# Single edits to a nanobody against a cyanobacterial nucleotidyl transferase domain protein

Target, a polymerase nucleotidyl transferase domain-containing protein from Cyanobacteriota: MNYLGSSTLTAQIPIAHGLMISGESLKKICQHWQIVELSLFGSILREDFNVDSDIDVLVEFAAAARITFFDLDVIEQQLSQLFNRPVDVVTKPAIQQSHNPIRRQNILANSKVIYEQR

Starting nanobody: EVQLVESGGGLVQPGGSLRLSCAASGFLSGSYAFIGWVRRAPGKGEELVAYYLLNLRYTDYADSVKGRFTISADISKNTAYLQMNSLRVEDTAVYYCAKIEWIGGSFDIHWGQGTLVTVSS

Folding the sequences together gives this model.
Amino acid sequence: MNYLGSSTLTAQIPIAHGLMISGESLKKICQHWQIVELSLFGSILREDFNVDSDIDVLVEFAAAARITFFDLDVIEQQLSQLFNRPVDVVTKPAIQQSHNPIRRQNILANSKVIYEQR
Amino acid sequence: EVQLVESGGGLVQPGGSLRLSCAASGFLSGSYAFIGWVRRAPGKGEELVAYYLLNLRYTDYADSVKGRFTISADISKNTAYLQMNSLRVEDTAVYYCAKIEWIGGSFDIHWGQGTLVTVSS
């Protein structure tokens, strides 16, 4: 065991507003649930984000994934632990099927990807 | 293969200024694109000094350097800069540039070799 580089960034990576999350935990959650893309949207991307704000995430699953509503609840709990605050998960199909076209376009156009499997 | 090359370190008196550069061999792009500076002082741990998240368009600084240091980037040159003003003896450290990319489900950290900054009378 020789010289090691920075352990600060190995353990956690920065997200907006001073939030730090484990990159390894994010990867494990996404791999386990077959999430191929995870994006942030909502107040975390704006200046009005504060200590009481929830984190809004948009997820896209692999085509072969079979995700139930109960699975989504577990995913929300795991992501809430990761971000150390409540996380609201929205799926890409749910937004695409939304009857509100302004909200649909706003979320899809303004979300920022923080994990993708390619 | 990503390579990072730091430059601009040296000896400076308290109150002086230095500008560090970090030239990257690849584009600063991707879904998660961090470029930033970590410093190590003798006998002390690491400190994340300043960083820029390109995709999120977010910057932040350690409390110890807020108001004195400014991070910037020239995307066309794949280069990040750290302008260090009002330098103090406590800023003496080896400064490492770091780049983090999220590629193919993998989290990759790349480090430069470091540049020494000495603040002394």

The site spans the target's N-terminal region (Y3, L4, L9), the I13–A16 strand and following loop, the K112–E116 strand, and helical K27. Each chain is numbered sequentially, without an antibody scheme. Every structure and binding outcome here is computed, not measured. Each variant is compared with the baseline, the best design up to that point.

## Y32→F

Y32→F in CDR1 is predicted to be very harmful. The tyrosine rests against target I13 and hydrogen-bonds to the backbone of target P14, whereas the variant cannot be placed reliably. Phenylalanine lacks only the hydroxyl, which suggests that this bond anchors the loop.

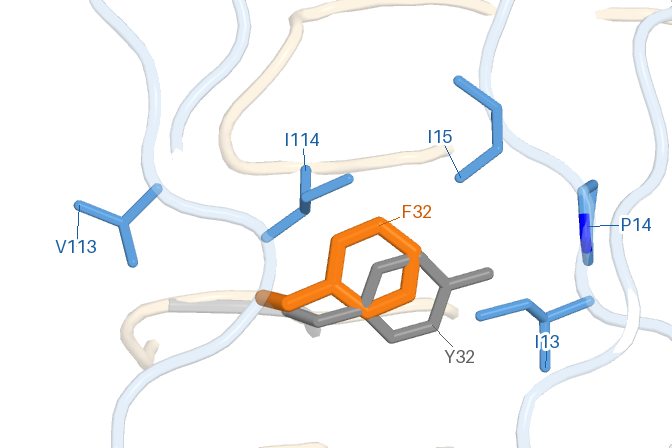
Y32→F near target I13, P14 and I114, with the old side chain gray, the new one orange and target residues blue. Only one of the repeated predictions is pictured each time, with dashes for its possible hydrogen bonds; the text goes by what most predictions agree on, which may be fewer bonds.

## G30→S

With G30→S in CDR1, the modelled interface improves, and the edit enters the baseline. Glycine makes no lasting contact, while serine hydrogen-bonds to target E116. Binder S31 and Y32 gain contacts with target I114 and I15, respectively, so the loop may sit more snugly. Binder L56 shifts from target I114 to L45.

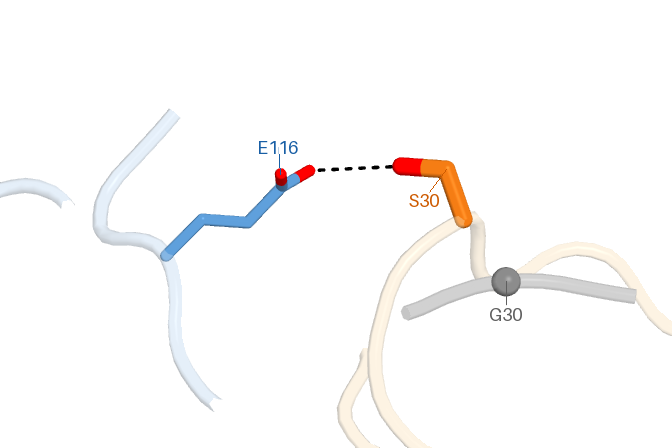
G30→S beside target E116.

## S31→D

S31→D makes the modelled interface deteriorate sharply. Serine lies against target V113, I114 and E116; with aspartate, no dependable binding arrangement emerges. A negative charge is probably unwelcome beside a glutamate and hydrophobic side chains.

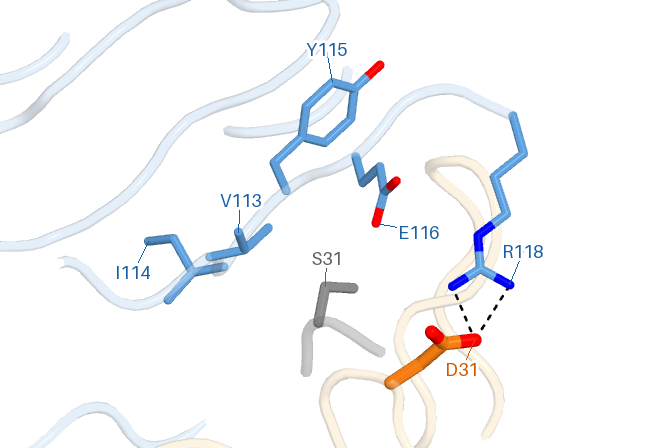
S31→D with target V113, I114 and E116.

## N55→Y

N55→Y in CDR2 is predicted to be harmless but no better, so the baseline stands. Asparagine hydrogen-bonds to the target backbone at V113. Tyrosine bonds at I15 instead and leans on target K112 and I114. The gains may be offset in CDR1, where binder S30 and S31 lose contact with target E116.

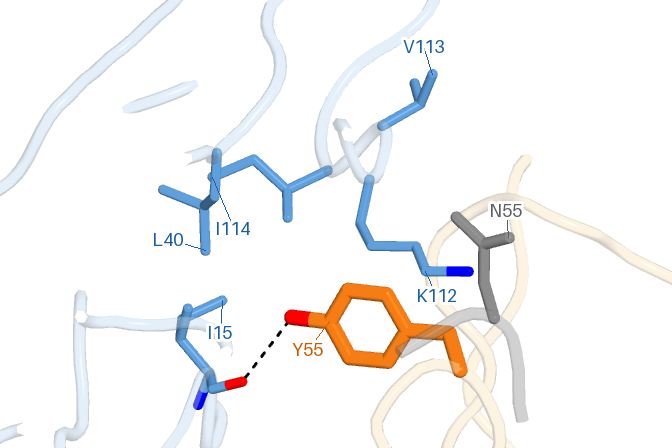
N55→Y among target I15, K112, V113 and I114.

## L53→V

L53→V in CDR2 is predicted to be helpful and is carried forward. Leucine contacts target I15, while valine only grazes P14 and I15. Binder L56 meanwhile leaves target L45 for I15 and I114, so the smaller side chain may help by making room for its neighbour.

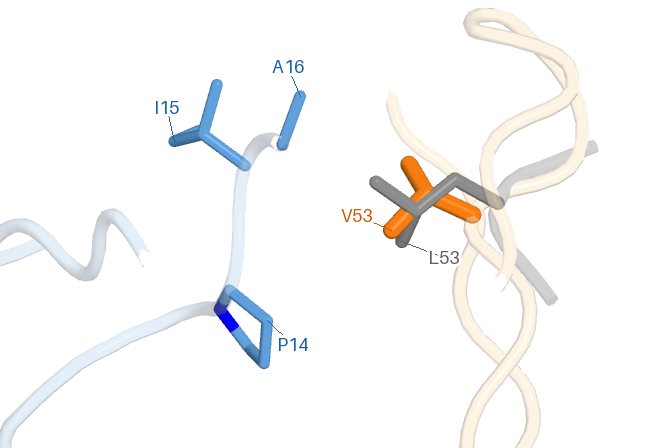
L53→V next to target P14, I15 and A16.

## Y32→L

The modelled interface deteriorates severely with Y32→L. In the baseline, tyrosine touches target I13, P14 and I114 and bonds to the P14 backbone. The leucine variant has no reliable placement, suggesting that a hydrophobic side chain alone is insufficient here.

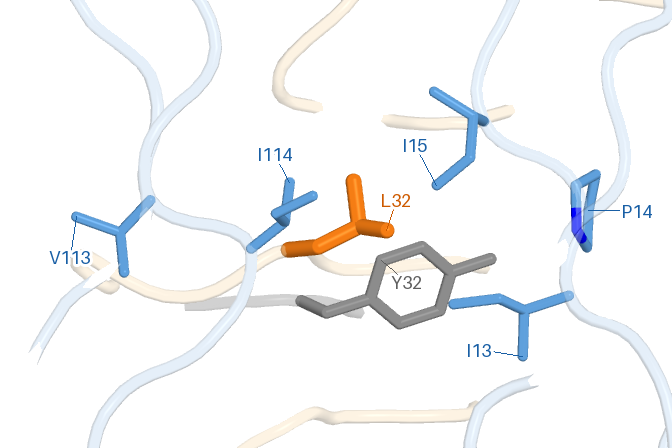
Y32→L with target I13, P14 and I114.

## I100→L

I100→L in CDR3 is predicted to be harmful. Isoleucine bridges target L9 and I13, but leucine keeps only I13, and the backbone of binder G105 loses a hydrogen bond to target K27. The side chains are isomers, so branching probably explains the difference.

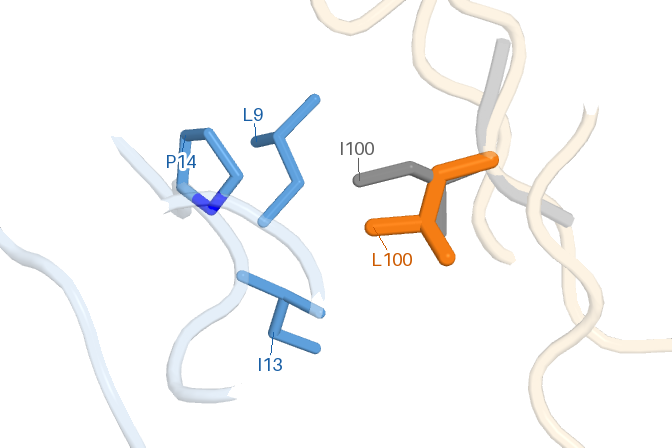
I100→L near target L9, I13 and P14.

## N55→Q

N55→Q causes a large deterioration of the modelled interface. The hydrogen bond to the target's V113 backbone disappears, glutamine merely brushes target K112, and binder L56 loses target I114. The extra methylene may carry the amide past its partner without supplying the alternative contacts that tyrosine makes.

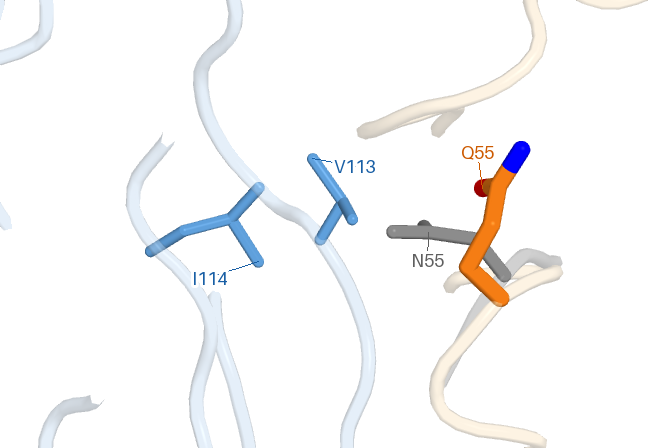
N55→Q beside target V113 and I114.

## A98→G

A98→G, at the base of CDR3, is predicted to be strongly harmful. Alanine only skims target L9, and glycine has no stable contact. Binder F34 and I100 also lose L9, and binder L56 loses target I114, although the framework gains contacts with target L4. The methyl group may support the hydrophobic cluster around L9.

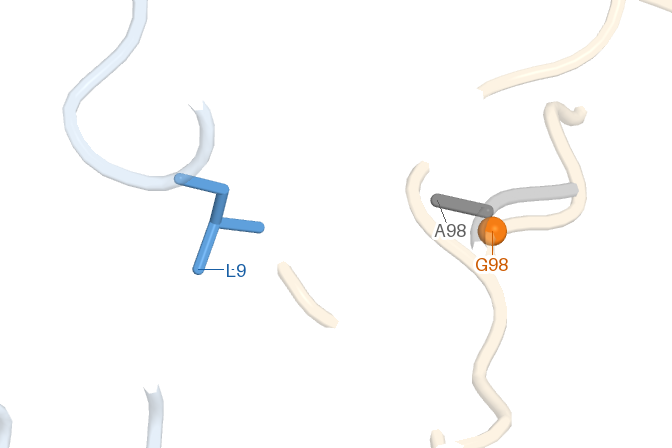
A98→G next to target L9.

## Y51→M

With Y51→M in CDR2, the modelled interface deteriorates greatly. Tyrosine sits against target P14, while methionine leaves the binder's position uncertain. Aromatic rings stack well on proline, and a flexible chain probably cannot replace that flat surface.

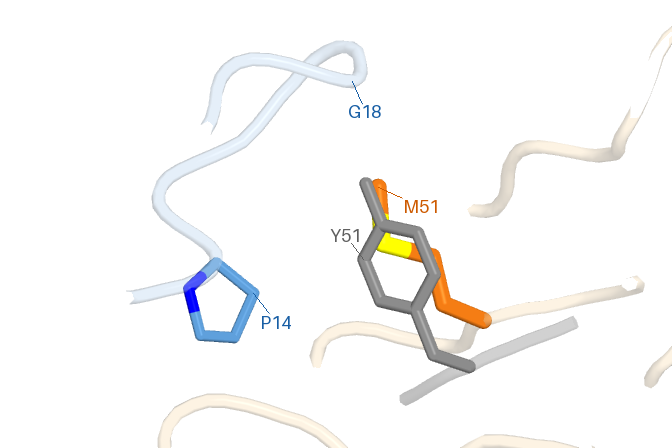
Y51→M with target P14 and G18.

## N55→D

N55→D is predicted to be very harmful. Asparagine bonds to the backbone of target V113, but the aspartate variant yields no trustworthy complex. Although similar in shape, aspartate is charged and lacks the hydrogen-bond donor that asparagine and tyrosine offer; either difference could be responsible.

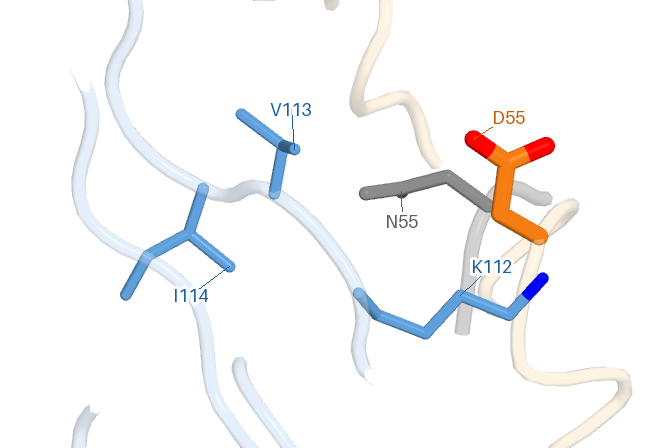
N55→D near target K112, V113 and I114.

## Y58→K

Y58→K in CDR2 makes the modelled interface deteriorate steeply. Tyrosine covers target A16 and H17 and hydrogen-bonds to the H17 backbone. With lysine, the binder has no well-defined position, plausibly because a flexible, charged chain cannot reproduce the ring's fit.

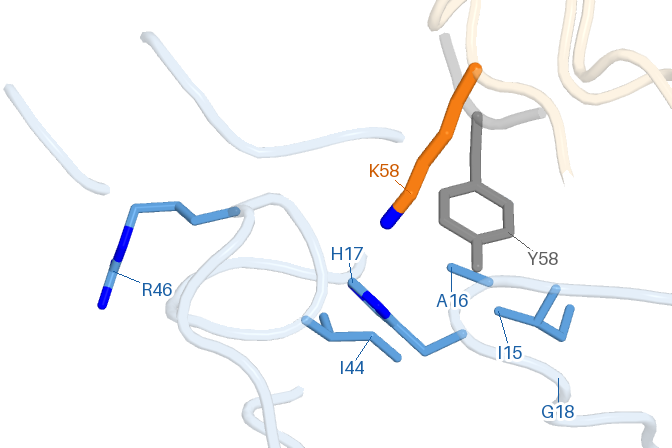
Y58→K, laid onto the earlier design's pose, with target A16, H17 and G18.

## Y32→W

Y32→W is predicted to do great harm. Tyrosine fits among target I13, P14 and I114, whereas tryptophan gives no reliable complex. The indole can donate a hydrogen bond, but it is bulkier and its donor is probably misplaced for the P14 backbone.

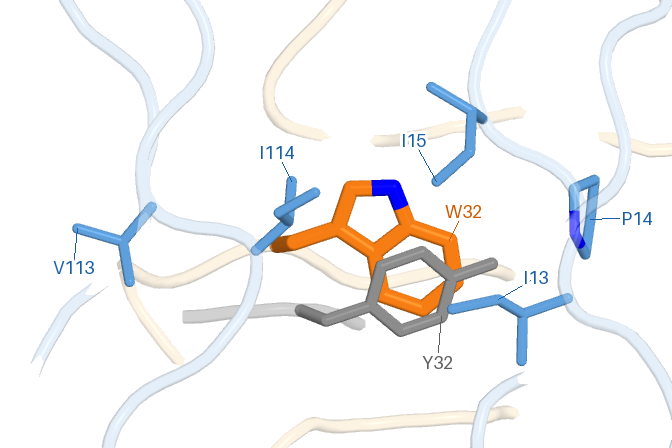
Y32→W among target I13, P14 and I114.

## W102→N

The modelled interface improves with W102→N in CDR3, and this variant becomes the baseline. Asparagine gives up tryptophan's packing against target K27 and E116 but keeps the contact with Y115 and the bond to the E116 backbone. Binder G105 trades its bond with K27 for a backbone-to-backbone bond with E116, while binder S106 takes up K27. Less bulk may let the loop settle along the target strand.

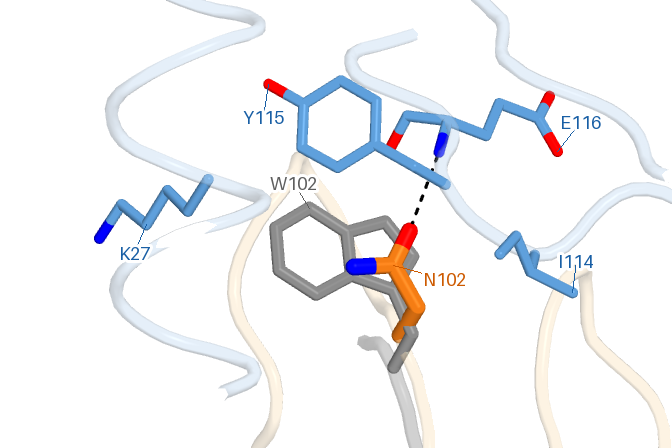
W102→N with target K27, Y115 and E116.

## I109→V

I109→V in CDR3 leaves the modelled interface about as good as before and is not kept. Both side chains reach target L9, so the extra carbon appears dispensable, even though binder L48 loses its own contact with L9.

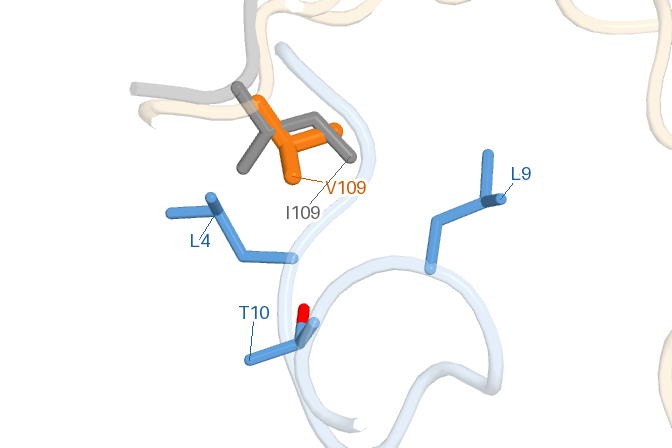
I109→V near target L4, L9 and T10.

## S106→E

S106→E in CDR3 is predicted to be harmless, with no gain, and the baseline retains serine. The hydrogen bond to target K27 becomes a salt bridge. The contacts do not explain why this charge pairing adds nothing.

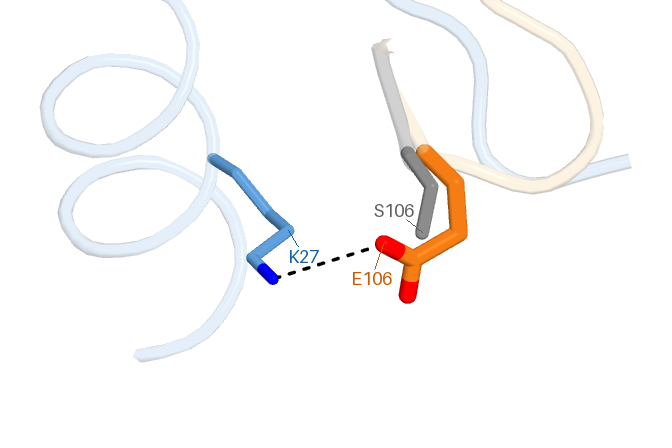
S106→E beside target K27.

## G105→Y

With G105→Y, the modelled interface deteriorates. Glycine's backbone bond to target E116 gives way to glancing contacts with target K27, Q31 and Y115–Q117, and binder S106 loses its bond to K27. The loop may need glycine's small size or backbone freedom.

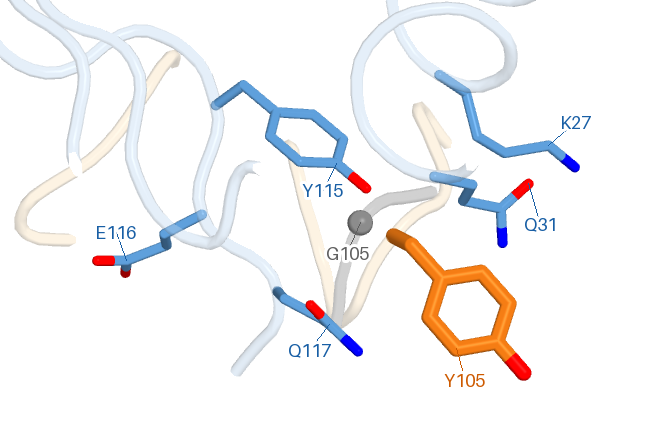
G105→Y with target K27, Q31, Y115, E116 and Q117.

## Y32→V

Y32→V is predicted to be severely harmful. Tyrosine now contacts target I13, P14, I15 and I114 and still bonds to the P14 backbone. The valine variant cannot be positioned with confidence, presumably because it lacks both the reach and the hydroxyl.

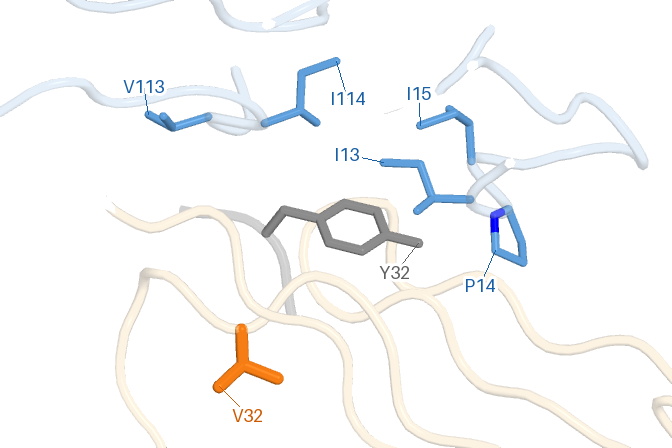
Y32→V, laid onto the earlier design's pose, with target I13, P14, I15 and I114.

## G30→S + L53→V + W102→N

The best design combines G30→S + L53→V + W102→N. Its interface is predicted with confidence and is greatly improved over the start.

Final sequence: EVQLVESGGGLVQPGGSLRLSCAASGFLSSSYAFIGWVRRAPGKGEELVAYYVLNLRYTDYADSVKGRFTISADISKNTAYLQMNSLRVEDTAVYYCAKIENIGGSFDIHWGQGTLVTVSS

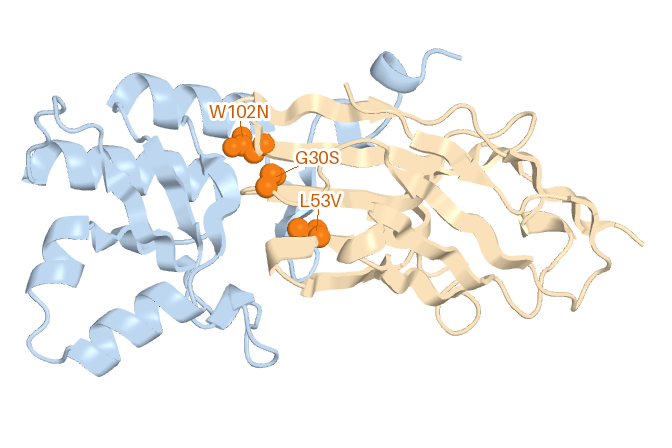
The whole final complex, with the target pale blue, the binder pale orange and the side chains from G30→S + L53→V + W102→N as orange spheres.

## What this target wants from a binder

The predictions favor hydrophobic packing combined with well-placed hydrogen bonds to the target backbone. Binder tyrosines are central: Y32 and Y51 meet target P14, and Y58 meets target A16 and H17. No tested replacement for them is tolerated. Binder position 55 appears to need a donor that reaches the target backbone, as asparagine and tyrosine do.

Around target L9, the models favor a hydrophobic cluster of binder F34, L48, I100 and I109, supported by A98, with valine acceptable at 109. Binder L56 and F107 also pack broadly, though neither is tested by an edit.

Smaller side chains are preferred at binder positions 53 and 102, where valine and asparagine seem to let neighbours engage. Serine is favored at 30, although its bond to target E116 is not evident in the final model. Glycine suits binder position 105, and either serine or glutamate suits 106.

The predictions argue against replacing the central tyrosines, and against giving the binder aspartate at 31 or 55, glutamine at 55, glycine at 98, leucine at 100 or tyrosine at 105.